Side-chain variants of a minibinder against TsaE

The surface this binder covers on TsaE, a tRNA threonylcarbamoyladenosine biosynthesis protein from Mycobacteriaceae, is formed by a short helix, nearby strands and the loops around them. It is rich in leucine and valine, with aspartates scattered among them. The binder is a 63-residue protein of three helices.

Target sequence: MAEYSLRSGAVICERVEDTVALGSRLGEQLRAGDVVVLSGPLGAGKTVLAKGIAVAMDVDGPVISPTYVLARVHLPRRLGTPAMIHVDVYRLLDHRDADLVGELDSLDLDTDLAEAVVVMEWGAGLAECLAARHLDIRLERVRYSDVRIATWQWVCSRDRP

Starting binder sequence: SPKTPEEQAQDFIKGQTREQALKRLARVEQEAVERSGSPRKAAFIRKIVQVLFAQVEKALDAR

Here is the predicted structure of the unmutated complex.
């Protein structure tokens, strides 16, 4: 039984479609300026969950891992709804300083962040700099199976309006 | 296997004072913003680098 109340919950995702469906259900709660943090090991299904969010937001595709760029912008198919900016910060601090400048310089963004939802892979603990609230989603693989356990929590700044 | 963001931050700060580590990131930010050529890109770069500052500060606090 999935529990996805507004503040927190947990669900078992037995199939890829369950992970997509979870992303869609949580994605329905998102508004312009929101940040989602996707956590979990490589191969845990973070990009699959991001696909579900994109479905809910009705943005263009395809949603694939931003392996060669820091961010990909997905424009909305409907007027007046937010874009999705899919960000992967996984390897940024693993660069020498000059290479990190190059990664940041490679960004190709025309979208105002206040008009978008940022979906960030590997951004645990970082979203507070970007938004007053954010949605933390963690995916874990069940050992020796294709099953995933997903947990989520809305996090709000306690000291800021 | 690849390093987690937490492990990367620990490697980043290894052998450095807080001031040294934060000045490195500040220099990266300034250089990337100066090269950006776009106020929108610069704003996004600043937000991403603030994410990196938070990772580094967390690692500094943990040692």
């Amino acid at each position: 039984m999935a529990e996805y109340s507004l503040r927190s919950g947990a669900v078992i995702c037995e199939r890829v479609e369950d992970t997509v469906a979870l992303g869609s259900r949580l994605g329905e709660q998102l508004r312009a300026g929101d940040v989602v943090v996707l956590s979990g090991p490589l191969g845990a299904g973070k990009t699959v969950l991001a696909k579900g969010i994109a479905v809910a937001m009705d943005v263009d595709g395809p949603v694939i891992s931003p392996t060669y760029v820091l961010a990909r912008v997905h424009l909305p198919r409907r007027l007046g709804t937010p874009a999705m900016i899919h960000v992967d910060v996984y390897r940024l601090l693993d660069h020498r300083d000059a290479d990190l400048v190059g990664e940041l310089d490679s960004l190709d963004l025309d979208t105002d962040l206040a008009e978008a939802v940022v979906v960030m892979e590997w951004g645990a603990g970082l979203a507070e700099c970007l938004a007053a609230r954010h949605l933390d989603i963690r995916l874990e693989r069940v050992r020796y199976s294709d099953v995933r356990i997903a947990t989520w929590q809305w996090v709000c700044s306690r000291d800021r309006p | 296997s690849p390093k987690t963001p937490e492990e990367q931050a620990q490697d980043f700060i290894k052998g450095q004072t807080r001031e040294q580590a934060l000045k490195r990131l500040a220099r990266v930010e300034q250089e990337a913003v100066e090269r950006s050529g776009s106020p929108r890109k610069a704003a996004f770069i600043r937000k991403i680098v603030q994410v990196l500052f938070a990772q580094v500060e967390k690692a500094l606090d943990a040692r």

All structures and binding effects described here are computed predictions, not experimental measurements. Each variant is built on the best design so far and compared with it.

Q: Binder P2, in the opening loop, lies against target L42 and Y90. What does P2→Y do?

A: Predicted binding is essentially unchanged, and the starting design stays. Tyrosine keeps the same neighbours and adds a backbone hydrogen bond to target Y90, while binder Q55 loses contact with target L93. These differences may be minor, or may offset each other.

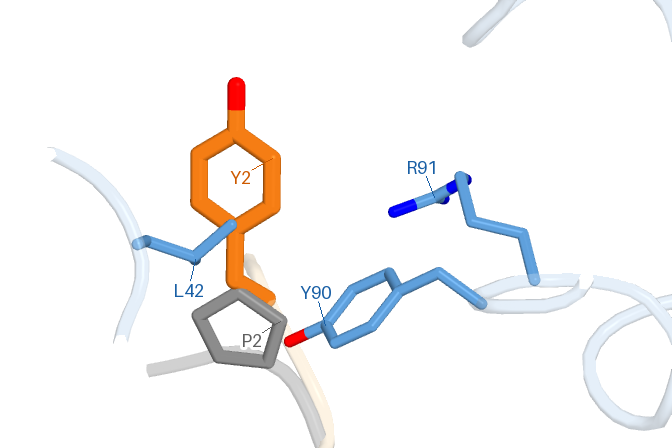
P2→Y, with the old side chain in gray, the new one in orange and target L42, Y90 and R91 in blue. Throughout, dashed lines are the polar contacts of just the one model drawn; the discussion ignores those that don't recur across predictions.

Q: In helix 3, binder R40 rests on the target loop of D110, T111 and D112 and hydrogen-bonds to the D110 backbone. How does R40→H fare?

A: Predicted binding is greatly improved, and H40 is carried forward. Histidine covers the same loop without the hydrogen bond. Binder F44 gains contact with target V87, and binder I48 loses target L70. Although arginine seems a natural partner for aspartates, it made no salt bridge here, and a compact ring may fit the loop better than a long, flexible chain.

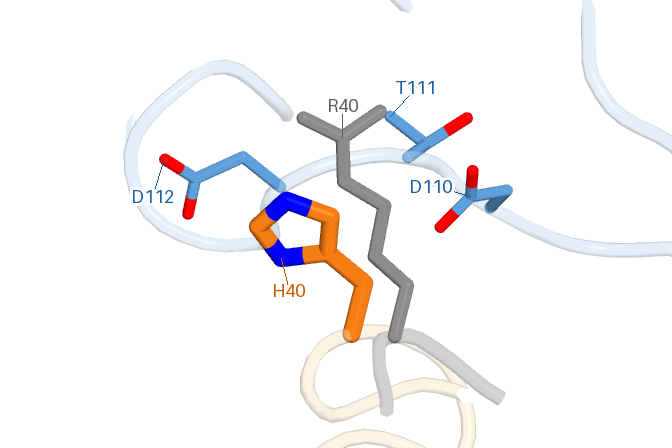
R40→H beside target D110, T111 and D112.

Q: Binder R24, in helix 2, forms a salt bridge with target D97. What follows from R24→K?

A: Predicted affinity is lower, so R24 stays. Lysine keeps the charge but finds no stable partner on the target. Binder V28 also loses contact with D97, and the salt bridge from binder K3 to target D94 disappears. Arginine's longer reach and broad charged tip probably suit D97 better.

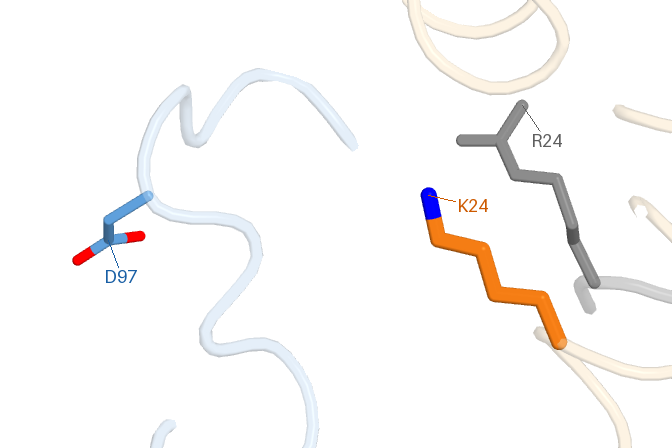
R24→K near target D97.

Q: Binder Q8, in helix 1, touches target R91, L93 and D94 and hydrogen-bonds to the backbone of Y90, L93 and D94. What happens with Q8→F?

A: The substitution is expected to reduce affinity and is dropped. Phenylalanine touches only L93, and although binder K3 and P5 now reach L93 too, K3 loses its bonds to target Y90 and D94. A nonpolar ring cannot hydrogen-bond to this loop's backbone, which is the likely cost.

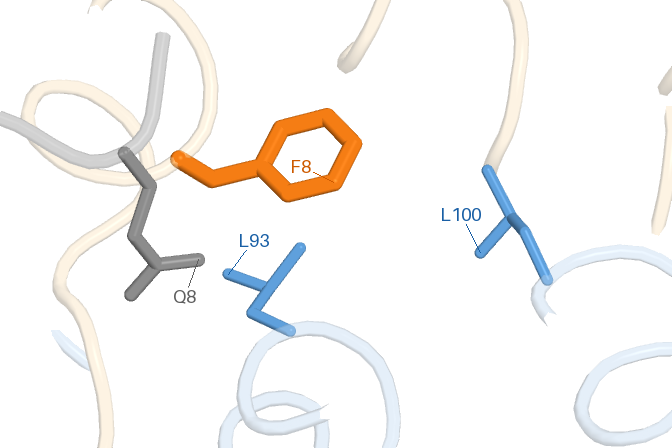
Q8→F with target L93 and L100, the old binder overlaid on the new pose.

Q: What if the same glutamine, bonded to the backbone of the target's Y90–D94 loop, undergoes Q8→Y?

A: Predicted binding is reduced, and Q8 is kept. Tyrosine lies along target Y90, R91, L93 and D94 without making glutamine's hydrogen bonds. New bonds appear elsewhere, including from binder S1 to target D88 and E121, but binder R24 loses its salt bridge to target D97. A hydroxyl on a bulky ring seems a poor stand-in for the amide.

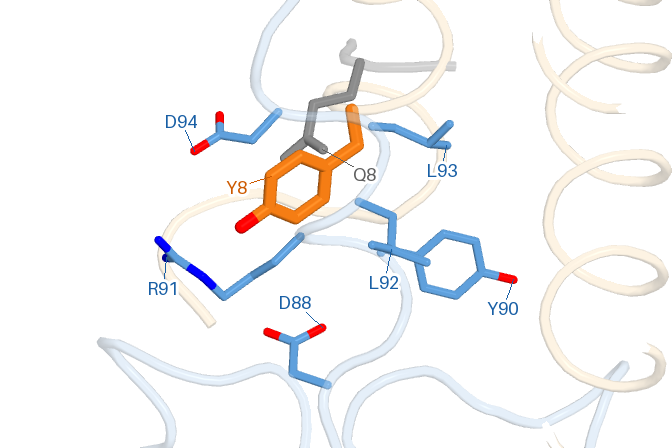
Q8→Y among target D88, Y90, R91, L92, L93 and D94.

Q: Binder I48, in helix 3, makes light contact with target V87, V89, L92, L104 and M120. What is the effect of I48→V?

A: The variant has lower predicted affinity and is set aside. Valine only grazes target L92, L104 and L126. In a hydrophobic hollow that is already loosely filled, removing a carbon probably leaves more empty space.

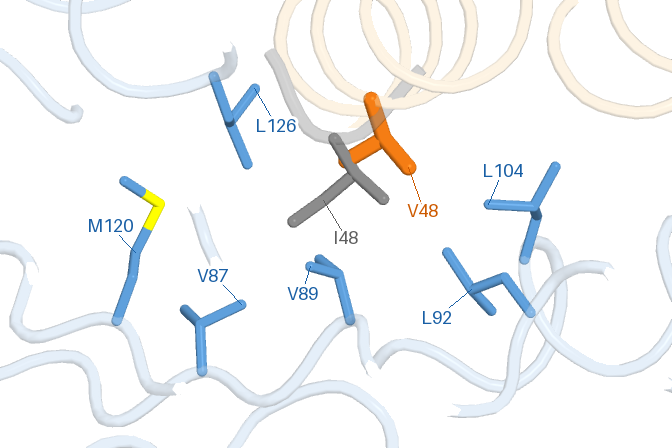
I48→V amid target V87, V89, L92, L104, M120 and L126.

Q: Early in helix 1, binder P5 sits against target Y90 and W122. How does P5→L compare?

A: Predicted binding is reduced, so proline remains. Leucine contacts target L93 in place of the aromatic residues, and binder K3 loses its backbone hydrogen bond to Y90 and its salt bridge to target D94. The larger side chain may displace this end of the binder.

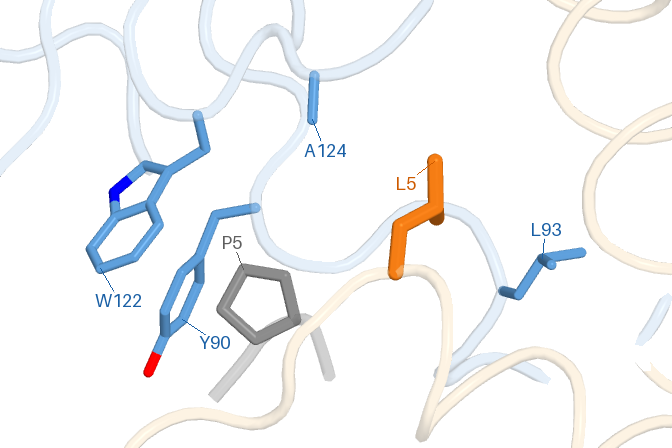
P5→L with target Y90, L93, W122 and A124.

Q: Binder H40 covers target D110, T111 and D112. What does H40→W bring?

A: Tryptophan is expected to reduce affinity, and H40 stays. It touches the same residues, and binder I48 regains target L70, so the contacts do not explain the loss. The larger, more hydrophobic ring may be less suited to this polar loop.

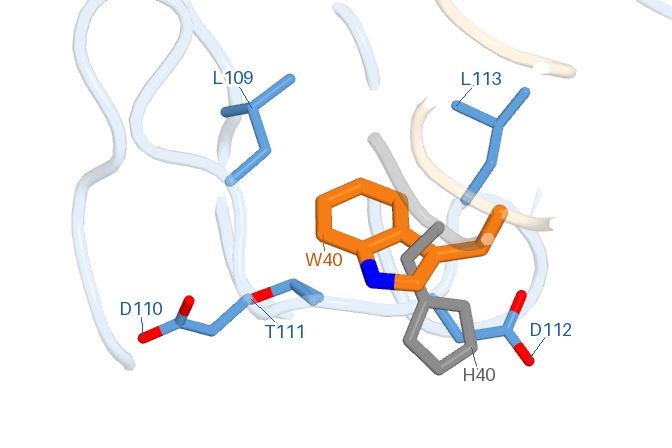
H40→W against the target loop from L109 to L113.

Q: Binder Q8 reaches the backbone of target Y90, L93 and D94 with its amide. What comes of Q8→V?

A: Predicted affinity is lower, and the substitution is not kept. Valine still touches those residues but makes no hydrogen bonds to them. Since small and large replacements both fall short, the missing amide is a likelier cause than size alone.

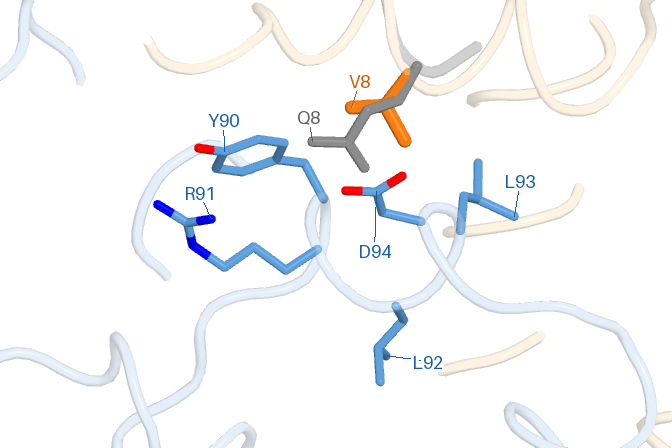
Q8→V beside the target loop from Y90 to D94.

Q: Binder Q50, in helix 3, leans on target C129. What does Q50→I do?

A: Predicted binding is reduced, leaving Q50 in place. Isoleucine also touches C129, and binder I48 picks up target L70. These contacts offer no clear reason, though a polar side chain may be preferable at what appears to be the rim of the interface.

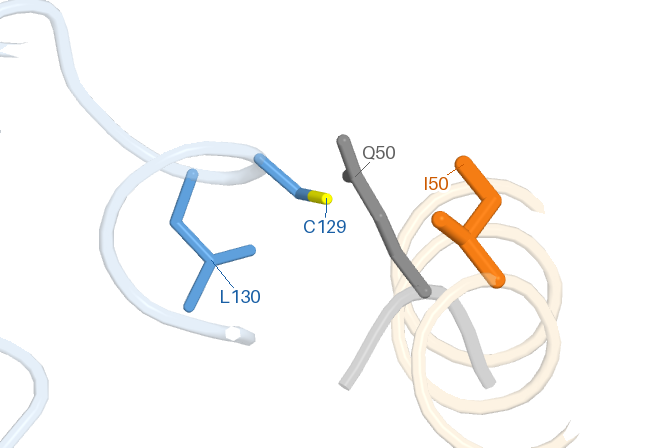
Q50→I next to target C129 and L130.

Q: Binder K47, also in helix 3, lies against target L130 and hydrogen-bonds to its backbone. How does K47→H fare?

A: This substitution is expected to reduce affinity, so K47 is retained. Histidine touches target L113 and L130, but the hydrogen bond is gone. Lysine's length probably lets it run along the leucine and still bring its amine to the backbone.

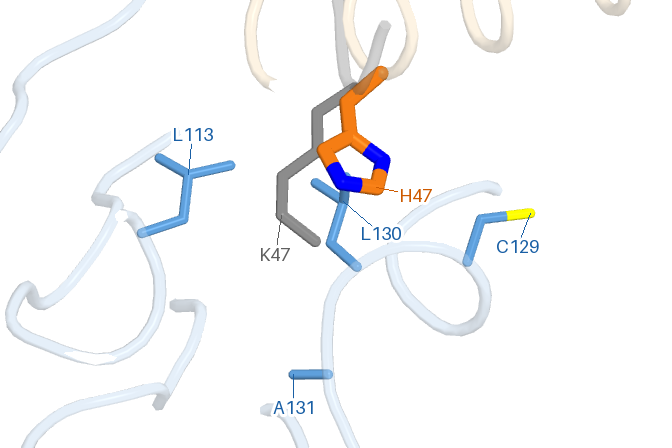
K47→H with target L113, C129, L130 and A131.

Q: In helix 2, binder V28 nestles against D97, L100 and V101 of the target helix. What happens with V28→R?

A: Predicted affinity is much lower, and V28 stays. The variant cannot be placed reliably on the target, so its contacts are unknown. Despite the nearby aspartate, a long, charged side chain probably does not fit where the helices meet closely through nonpolar residues.

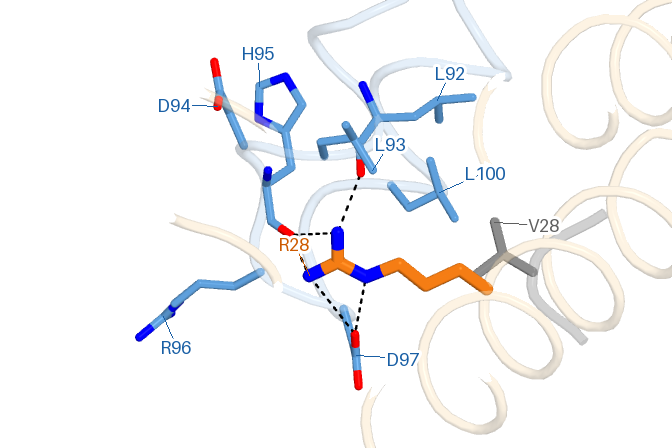
V28→R near target L92 through D97 and L100.

Q: Binder P5 contacts the aromatic target residues Y90 and W122. What is the effect of P5→S?

A: Predicted binding is about the same, and the best design so far keeps proline. Serine only brushes Y90 and W122. Taken with the leucine variant, this suggests that staying small matters more here than close contact with the rings.

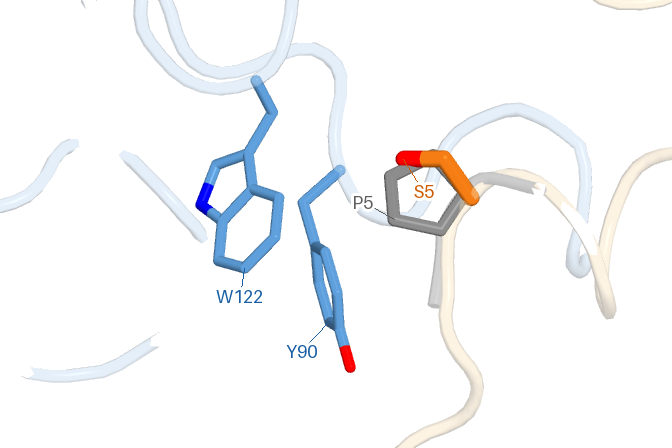
P5→S beside target Y90 and W122.

Q: Binder L52, in helix 3, sits among target L92, L93 and L100. What follows from L52→H?

A: Predicted binding is sharply reduced, and the variant is discarded. No dependable bound arrangement emerges from which to read contacts. A plausible reason is that histidine's polar nitrogens would be buried among leucine side chains that offer no hydrogen-bond partners.

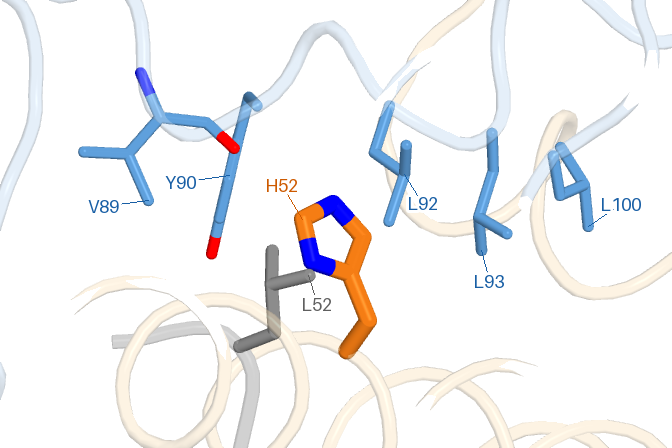
L52→H among target V89, Y90, L92, L93 and L100.

Q: Binder F44, in helix 3, occupies a hydrophobic patch of target I85, V87, L107, L109 and L113. How does F44→L compare?

A: Predicted affinity is higher, and L44 joins H40 in the best design so far. Leucine keeps target L107, L109 and L113, and trades I85 and V87 for V118. Binder A43, K47 and I48 gain contact with target L113, V35 and L70, respectively, while K47 no longer lies against target L130. A smaller side chain that is still hydrophobic may let the helix settle more comfortably.

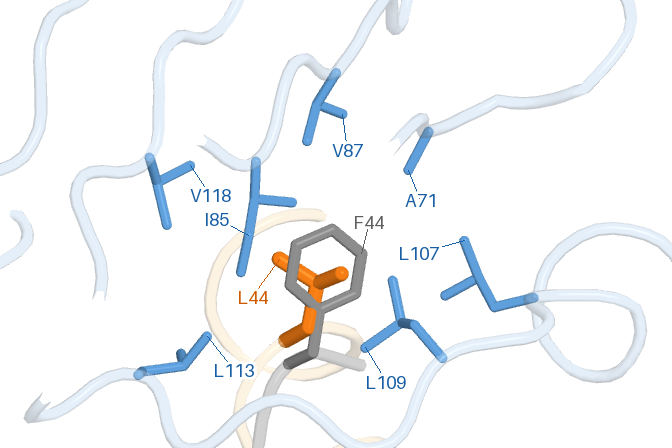
F44→L with target A71, I85, V87, L107, L109, L113 and V118.

Q: With L44 in place, binder H40 still rests on target D110, T111 and D112. What does H40→A do?

A: It is expected to reduce affinity greatly, so H40 remains. Alanine makes no lasting target contact. Binder K47 gains contacts with target C129 and L130, but binder S38 loses a hydrogen bond to D110, and binder A43 and L44 lose target L113 and V118, respectively. The histidine ring appears to help seat its neighbours as well as itself.

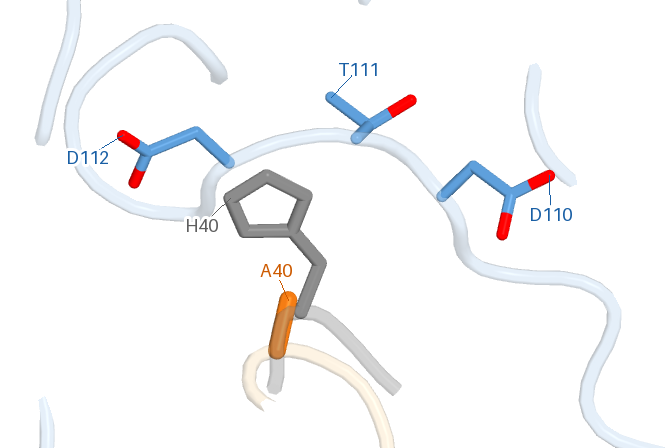
H40→A facing target D110, T111 and D112.

Q: Binder Q8 retains its hydrogen bonds to the backbone of target Y90, L93 and D94. How does Q8→V fare in the design carrying L44?

A: Predicted affinity is far lower, and Q8 is again kept. Valine touches only L93 and D94, without hydrogen bonds. Farther away, binder S38 loses its bond to target D110, and binder H40 loses target D110 and T111. This wider disturbance may be why the penalty is larger than it was with F44.

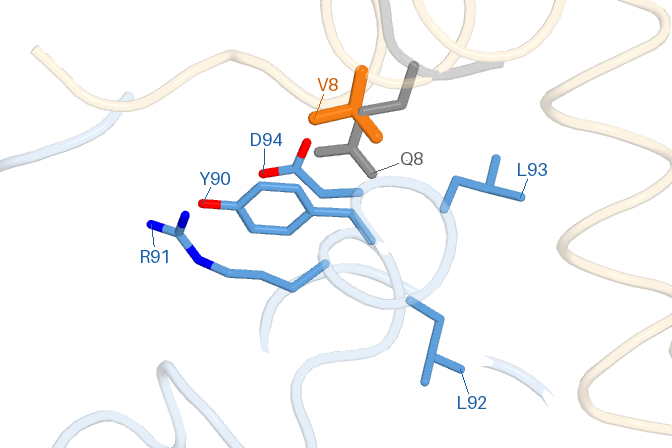
Q8→V in the design carrying L44, with target Y90 through D94.

Q: What happens when binder H40, lying on target D110, T111 and D112, undergoes H40→S?

A: Predicted binding is strongly reduced, and histidine stays. Serine only skims target T111, D112 and L113. Binder S38 and Q50 lose their hydrogen bonds to target D110 and C129, respectively, and binder A43 loses L113. Polarity alone seems insufficient, as serine, like alanine, is probably too short to cover the loop.

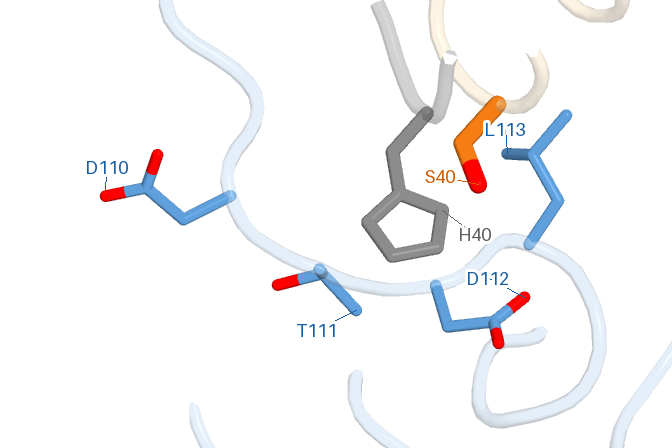
H40→S alongside target D110, T111, D112 and L113.

The best design overall carries R40→H and F44→L. Its predicted binding is greatly improved over the start, and its interface is modelled with confidence.

Final binder sequence: SPKTPEEQAQDFIKGQTREQALKRLARVEQEAVERSGSPHKAALIRKIVQVLFAQVEKALDAR

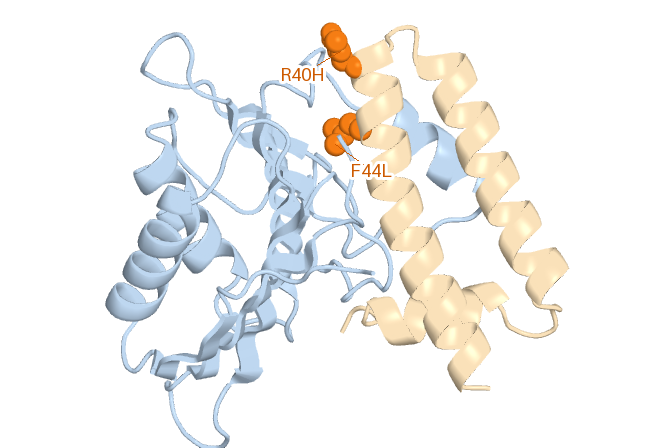
The whole final complex, with the target in pale blue, the binder in pale orange and the substituted side chains H40 and L44 as orange spheres.

For this target, the predictions favor a hydrophobic centre of well-sized aliphatic side chains. Binder V28 meets the target helix, L44 lies against target L107, L109 and L113, I48 reaches target V87 and L104, and L52 sits among target L92, L93 and L100. Leucine is preferred to phenylalanine at binder position 44, and isoleucine to valine at 48. Above all, avoid a long, charged residue at 28 or a polar ring at 52.

Around that centre, the predictions favor polar side chains of a particular shape: glutamine at binder position 8 for the backbone of the target's Y90–D94 loop, arginine at 24 for target D97, and lysine at 47 and glutamine at 50 for the backbone of target L130 and C129. Position 40 does best with histidine's medium-sized ring on the target's D110–D112 loop, ahead of both larger and smaller residues. Position 2 accepts proline or tyrosine, and position 5 accepts proline or serine but disfavors leucine. Avoid trading the amide at 8 for aromatic or nonpolar contact, and avoid choosing a residue by its charge alone.